Designing a minibinder against an aminoglycoside phosphotransferase (APT) family kinase protein

Target sequence: MNKSITEGKIKQLSYRVDPQSKLLYSQELEGGVSAQVTMIEVEYPNGQKRKMIVRQHGEIDIKRNPQIAVDEFKLLKILHSFGLPTPEPYYLESSGEIFSTPCIVMGYIEVKHSLHLFV

Starting binder sequence: MSEEERRERFFRKLAIEIIEKFEELLGSDDDDEGEEEEKIDDILNTALDELYKEFKEENGDDDDDEDFPPFLDTFTRLFKSLLYQALRQKQ

Folding the sequences together gives this model.
Amino acid sequence: MNKSITEGKIKQLSYRVDPQSKLLYSQELEGGVSAQVTMIEVEYPNGQKRKMIVRQHGEIDIKRNPQIAVDEFKLLKILHSFGLPTPEPYYLESSGEIFSTPCIVMGYIEVKHSLHLFV
Amino acid sequence: MSEEERRERFFRKLAIEIIEKFEELLGSDDDDEGEEEEKIDDILNTALDELYKEFKEENGDDDDDEDFPPFLDTFTRLFKSLLYQALRQKQ
């Protein structure tokens, strides 16, 4: 039930990230922390596919720090600029038009590749 | 040096140390499978204790930027989430 509504919002978000991409699927990942994490895969007109992560904060975290999504987006840019194998932040959605809480869209990083790329 | 530059230098050192300890965790294990999440918490806390202490010694105990402790908490939570995400791909 709620999954159907969430898929519609994820599709809208993926369109905001890149209007030329097509959402193939989304999958909520098991949360061990305070934020909701959803993996999505999109397809571009040339047939290429890309996996991305949507990270959303709960209302408790937002009450503690209303700027949490902005701060995280900034931190991800800083970490990525170090050349570390961290996700590149692609899009910050904080308007409230899609989800009631802010969210970040970032790159998907596979663990096995990360371990071999640490230099 | 500006305050923002000091913060970025601190975060760079912290991120590097966390990643190094995380690599040691992954590389050493014949280990207990179910304890990896607890070990991530230990890595984050240890690295933070070491480097935040150094940061305060370098900059003194002055009127710390009130925004820095909340920003550091945000960094820690983000990095923890990233490491958990990486672990789930291994499981």
């Amino acid at each position: 039930m709620n999954k159907s509504i969430t898929e519609g919002k994820i599709k809208q978000l993926s369109y905001r990230v890149d209007p030329q991409s097509k959402l193939l699927y989304s999958q909520e990942l098991e949360g061990g922390v305070s934020a909701q994490v959803t993996m999505i895969e999109v397809e571009y007109p040339n047939g290429q596919k890309r996996k991305m992560i949507v990270r959303q904060h709960g209302e408790i975290d937002i009450k503690r720090n209303p700027q949490i999504a902005v701060d995280e987006f900034k931190l991800l840019k800083i970490l990525h600029s170090f050349g570390l194998p961290t996700p590149e932040p692609y899009y910050l959605e904080s308007s409230g038009e899609i989800f009631s809480t802010p969210c970040i869209v970032m790159g998907y990083i596979e663990v096995k590749h990360s371990l071999h790329l640490f230099v | 040096m500006s305050e923002e530059e000091r913060r970025e230098r601190f975060f760079r050192k912290l991120a590097i140390e966390i990643i190094e300890k995380f690599e040691e965790l992954l590389g050493s294990d014949d280990d207990d499978e179910g304890e990896e999440e607890e070990k991530i918490d230990d890595i984050l806390n240890t690295a933070l204790d070491e480097l935040y202490k150094e940061f305060k010694e370098e900059n003194g105990d002055d009127d710390d930027d009130e925004d820095f402790p909340p920003f550091l908490d945000t960094f820690t939570r983000l990095f923890k989430s990233l490491l958990y995400q990486a672990l789930r791909q291994k499981q």

All structures and binding effects described here are predicted by computation, and none has been measured.

Trial 1. Q: What does I19E do to the starting design? A: The variant ranks far lower and is dropped. I19, in the binder's first helix, rests against the target's L84 and F118, while the glutamate version cannot be placed reliably. A charge is probably costly beside these hydrophobic side chains.

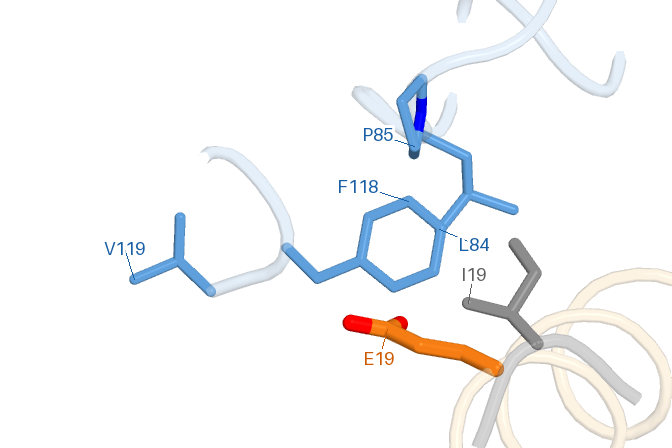
I19E laid onto the earlier pose near target L84 and F118, with the old side chain gray, the new one orange and target residues blue. Throughout, dashed lines are the polar contacts of just the one model drawn; the text follows the consensus of the predictions, so the two can differ.

Trial 2. Q: How do A15L, A86Y and R88F fare together? A: They are expected to hurt badly and are discarded. Beforehand, A15 grazes target L79 and L84, A86 grazes target V111, and R88 hydrogen-bonds to the backbone of target E30. Afterwards, no dependable binding arrangement emerges. Crowding or the lost bond could be responsible, but no mutation is tested alone.

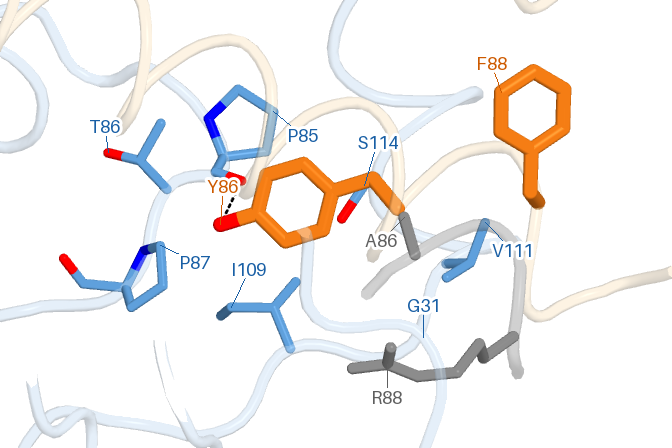
A86Y and R88F with target G31, P85, P87 and V111.

Trial 3. Q: What follows from Q89N, in the binder's third helix? A: Predicted affinity hardly changes, and Q89 stays. Glutamine lies against target Y108 and V111 and hydrogen-bonds to the backbone of I109 and V111. The shorter asparagine only brushes target L29 and Y108, so those bonds appear dispensable here.

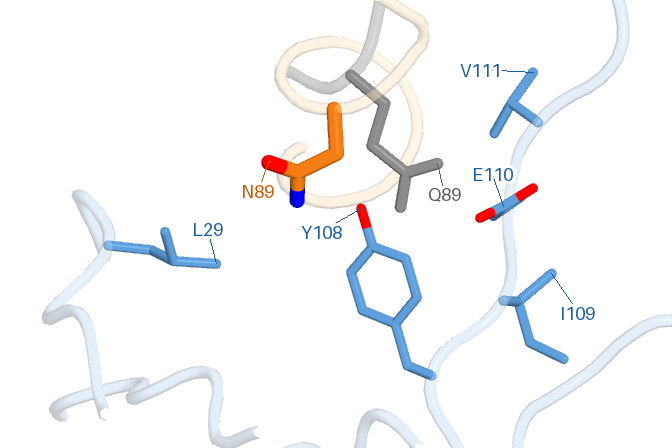
Q89N with target L29, Y108, I109 and V111.

Trial 4. Q: What is the effect of T74A? A: Predicted affinity increases, and this variant becomes the current lead. Threonine presses on target L75, whereas alanine sits lightly by I68, D71, E72 and L75. Binder R77 and R88 gain salt bridges to target D61 and E30, respectively, though some other contacts go. The smaller residue may let the third helix settle differently.

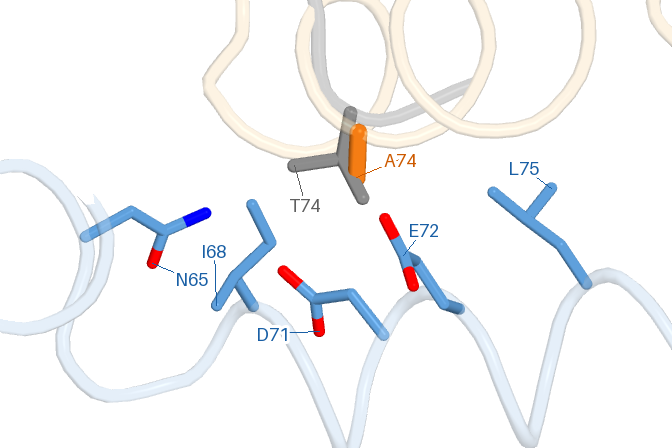
T74A with target I68, D71, E72 and L75.

Trial 5. Q: How does F75Y compare with the current lead? A: It ranks much lower, so the binder keeps F75. Both rings contact target L75 and L79, but binder I19 and Y84 lose contacts with target P85 and G31. The added hydroxyl probably fits poorly among the leucines.

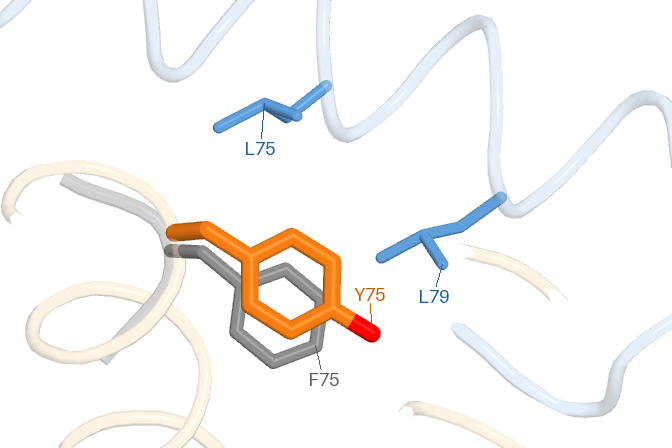
F75Y with target L75 and L79.

Trial 6. Q: What happens with P70Q? A: The predicted effect is positive, and Q70 joins the current lead. Proline only skims target N65 and D71, while glutamine lies against N65 and hydrogen-bonds to it through the binder backbone. Removing proline frees a backbone NH, which may suit this polar spot.

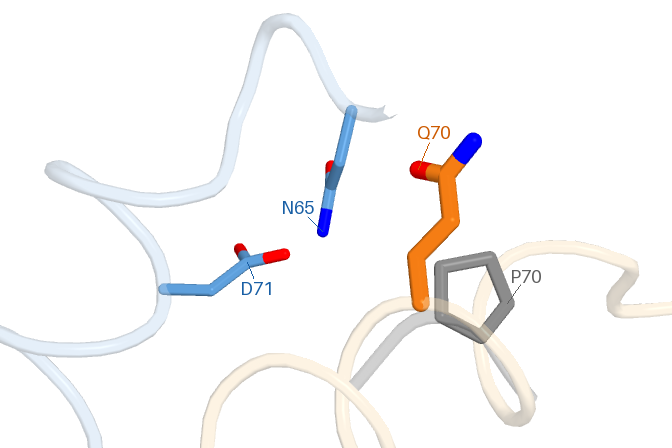
P70Q with target N65 and D71.

Trial 7. Q: What about G27I, in the first helix? A: It is predicted to be harmless but no improvement, and it is not kept. Neither residue makes lasting contact with the target, so the added hydrophobic bulk seems to have no partner.

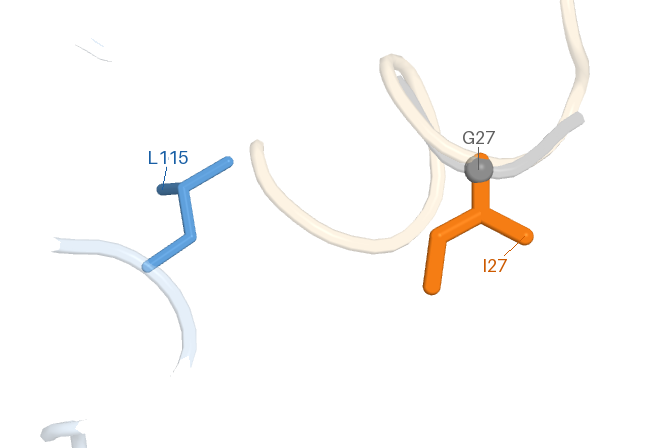
G27I with target L115.

Trial 8. Q: Where does F22Y leave the design? A: Predicted affinity decreases sharply, and F22 is retained. Phenylalanine has no persistent target contact at this stage, while tyrosine reaches target L115 and binder A86 gains contact with target V111. These gains do not explain the decline.

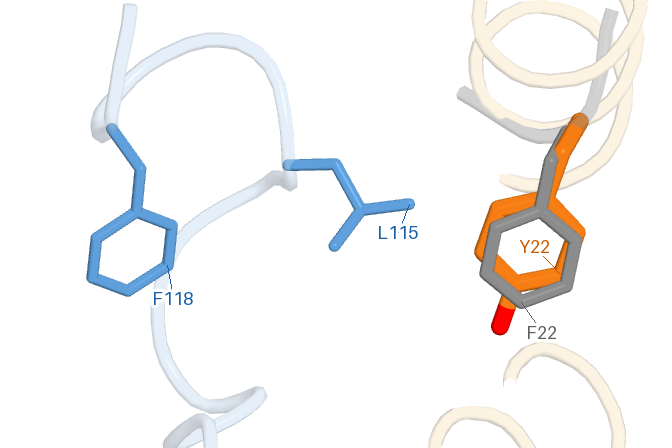
F22Y with target L115 and F118.

Trial 9. Q: What comes of combining F11W and K90R? A: The pair is predicted to be very harmful and is set aside. In the current lead, F11 leans on target L75 and K90 has no regular partner, but the variant has no trustworthy placement. Tryptophan may be too bulky, though its effect cannot be separated from arginine's.

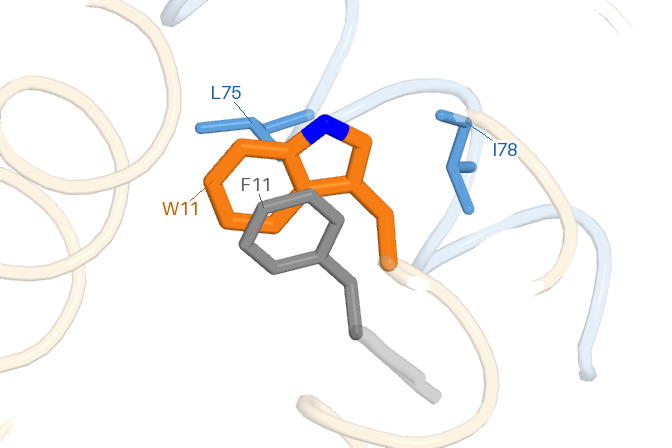
F11W with target L75 and I78.

Trial 10. Q: How do E23H and L26E perform? A: Together they rank far lower, and neither is kept. E23 contacts target L115, while histidine bonds to that residue's backbone and meets H116 and V119. Binder position 26 goes from grazing target V111 to touching K112. Meanwhile, binder A15 and I16 lose target L79 and L84, so the first helix may be trading away more useful contacts.

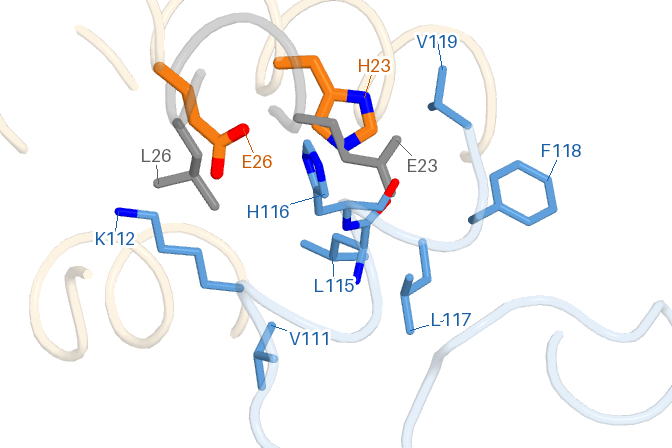
E23H and L26E with target V111, K112, L115, H116 and V119.

Trial 11. Q: What do E8D and F11I bring? A: They are expected to help, and both enter the current lead. Aspartate keeps glutamate's contacts with target I78 and F82. Isoleucine keeps phenylalanine's contact with target L75 and adds L79. A compact, branched side chain may suit this hydrophobic helix face, although the credit belongs to the pair.

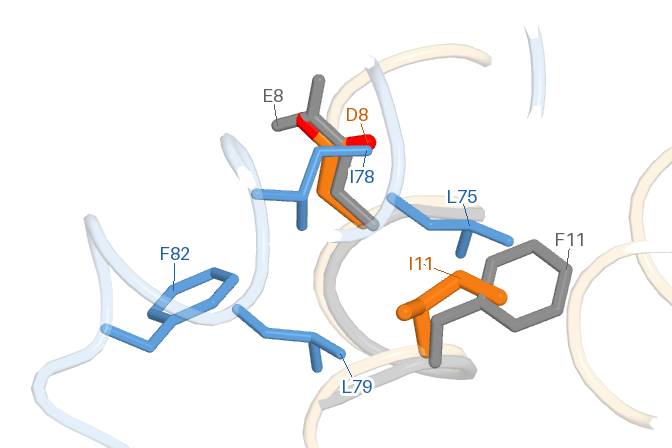
F11I and E8D with target L75, I78, L79 and F82.

Trial 12. Q: What results from D8E, I16R and E23K? A: The predicted effect is strongly negative, so the current lead stands. Binder position 8 loses target F82, and arginine keeps little of I16's contact with target L84. K23 adds backbone hydrogen bonds to target L115 and F118, yet binder I11 loses target L79. Weaker hydrophobic packing plausibly outweighs the new bonds.

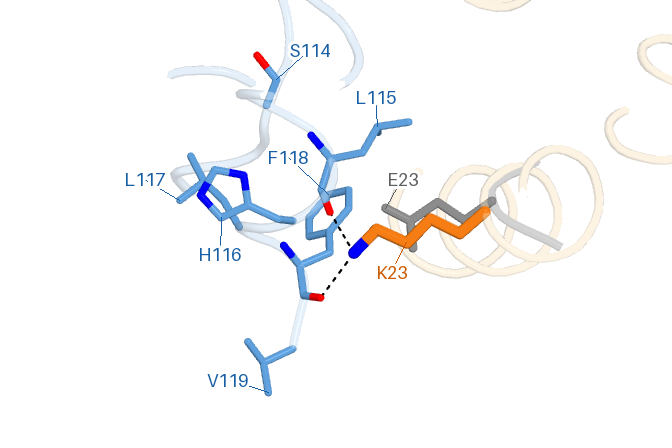
E23K with target L115 and F118.

Trial 13. Q: How does the binder respond to F79L and K90A? A: Predicted affinity decreases greatly, and both are rejected. Binder F79 rests on target L79, but the leucine meets target L75 instead, while A90 makes a faint new contact with target P85. The binder shifts, and its D8 and I11 lose contacts with target I78, F82 and L79. The ring may help set the binder's position, though this pair cannot establish that.

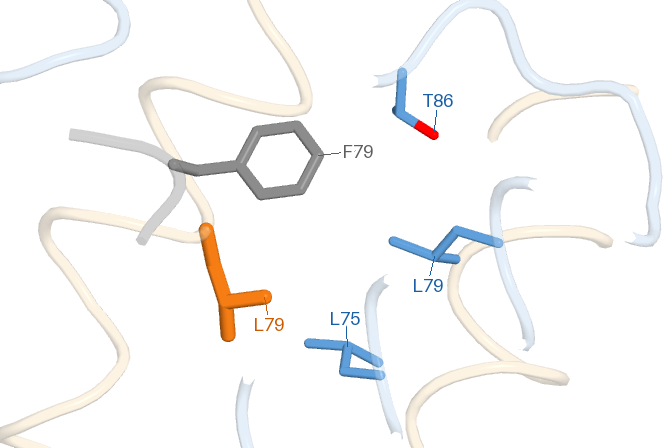
F79L with target L75, L79 and T86.

Trial 14. Q: What is the outcome of E20D, A74R and S81G? A: The combination ranks much lower and is abandoned. Beforehand, E20 brushes target F118, A74 sits near target I68 and E72, and S81 hydrogen-bonds to target R55. The variant's placement is too uncertain to assign contacts. Arginine may crowd a site where alanine is favored, and glycine removes the serine hydroxyl, but either explanation is tentative.

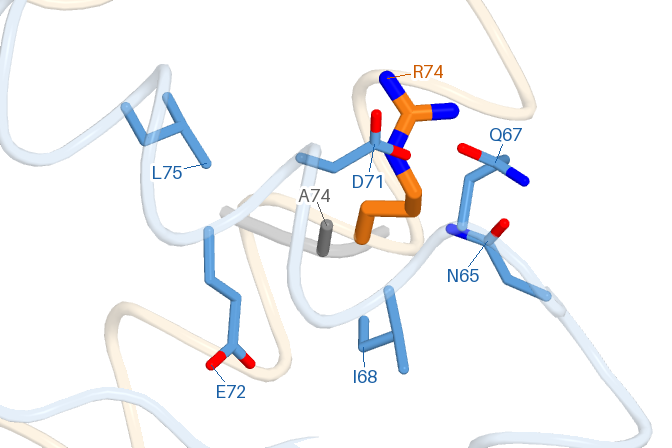
A74R laid onto the earlier pose, with target I68, D71, E72 and L75.

Trial 15. Q: What happens when F71L, R77I and K90L come together? A: This variant ranks higher and becomes the current lead. Binder L71 keeps the ring's contacts with target D71, K74 and L75 but gives up I78, which binder I11 now reaches. R77I removes both a salt bridge to target D61 and a like-charge approach to target R64. L90 meets target V111, where lysine had no stable contact. Less repulsion and new hydrophobic contact could both contribute.

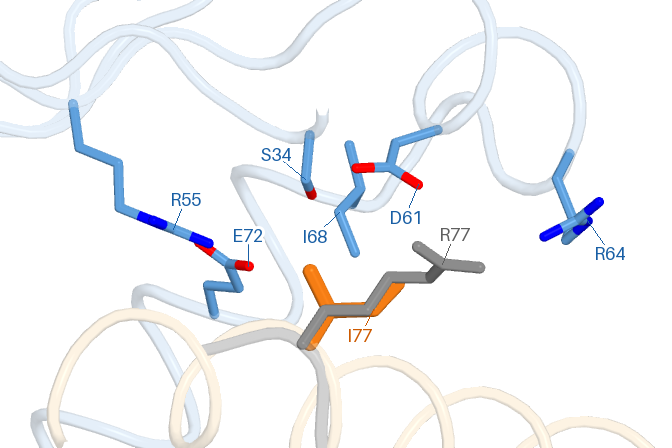
R77I with target R55, D61, R64 and I68.

Trial 16. Q: What does R12V do? A: The predicted effect is roughly neutral, and R12 remains. Both side chains touch target F82, suggesting that this contact needs no positive charge. Binder D8 and F22 lose contacts with target F82 and F118 at little apparent cost.

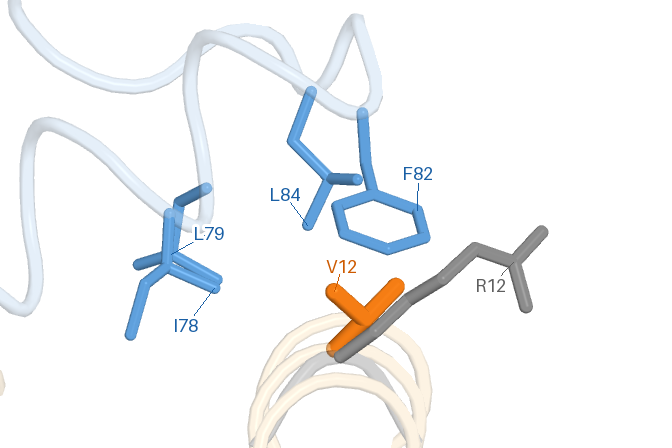
R12V with target I78, L79, F82 and L84.

Trial 17. Q: How do L26V, F75R and L78I fare? A: They are expected to hurt severely and are not adopted. Binder position 26 has no sustained target contact either way. R75 loses phenylalanine's contact with target L75, while binder I78 keeps target R55 and E72 but loses L76. The binder sits differently, perhaps because a charge replaces a hydrophobic anchor, though the mutations are not separated.

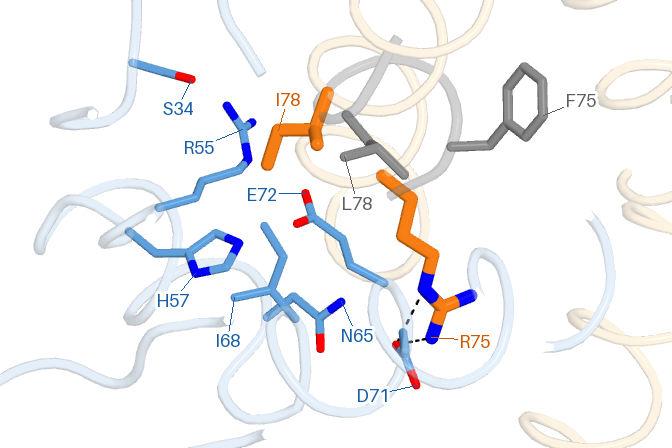
L78I and F75R with target R55, I68, D71 and E72.

The best design comes from trial 15 and carries E8D, F11I, P70Q, F71L, T74A, R77I and K90L. It ranks far higher than the start, and its interface is predicted with confidence.

Final binder sequence: MSEEERRDRFIRKLAIEIIEKFEELLGSDDDDEGEEEEKIDDILNTALDELYKEFKEENGDDDDDEDFPQLLDAFTILFKSLLYQALRQLQ

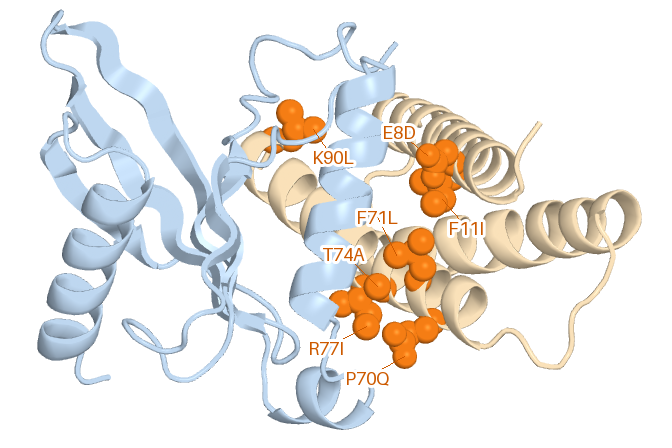
The final complex, with the target pale blue, the binder pale orange and side chains that differ from the start as orange spheres.

The predictions favor hydrophobic coverage of the target's L75, L76, I78 and L79, supplied by binder I11, A15, L71, F75, L78 and F79. Binder I16, I19 and F22 extend that coverage to target L84, P85 and F118, while binder L82 and L90 meet target P87 and V111. A small residue is favored at binder position 74, and glutamine over proline at 70, beside target N65 and D71. Binder S81, Q85 and Q89 provide hydrogen bonds to target R55, E30 and the Y108 to V111 loop, although position 89 tolerates asparagine.

The predictions argue against a charge at binder position 19 and tyrosine at 22 or 75. With less certainty, because the mutations come in groups, they also disfavor tryptophan at 11, arginine at 16, 74 or 75, and leucine at 79. Extra hydrogen bonds near target L115 do not rescue variants that lose hydrophobic contacts elsewhere.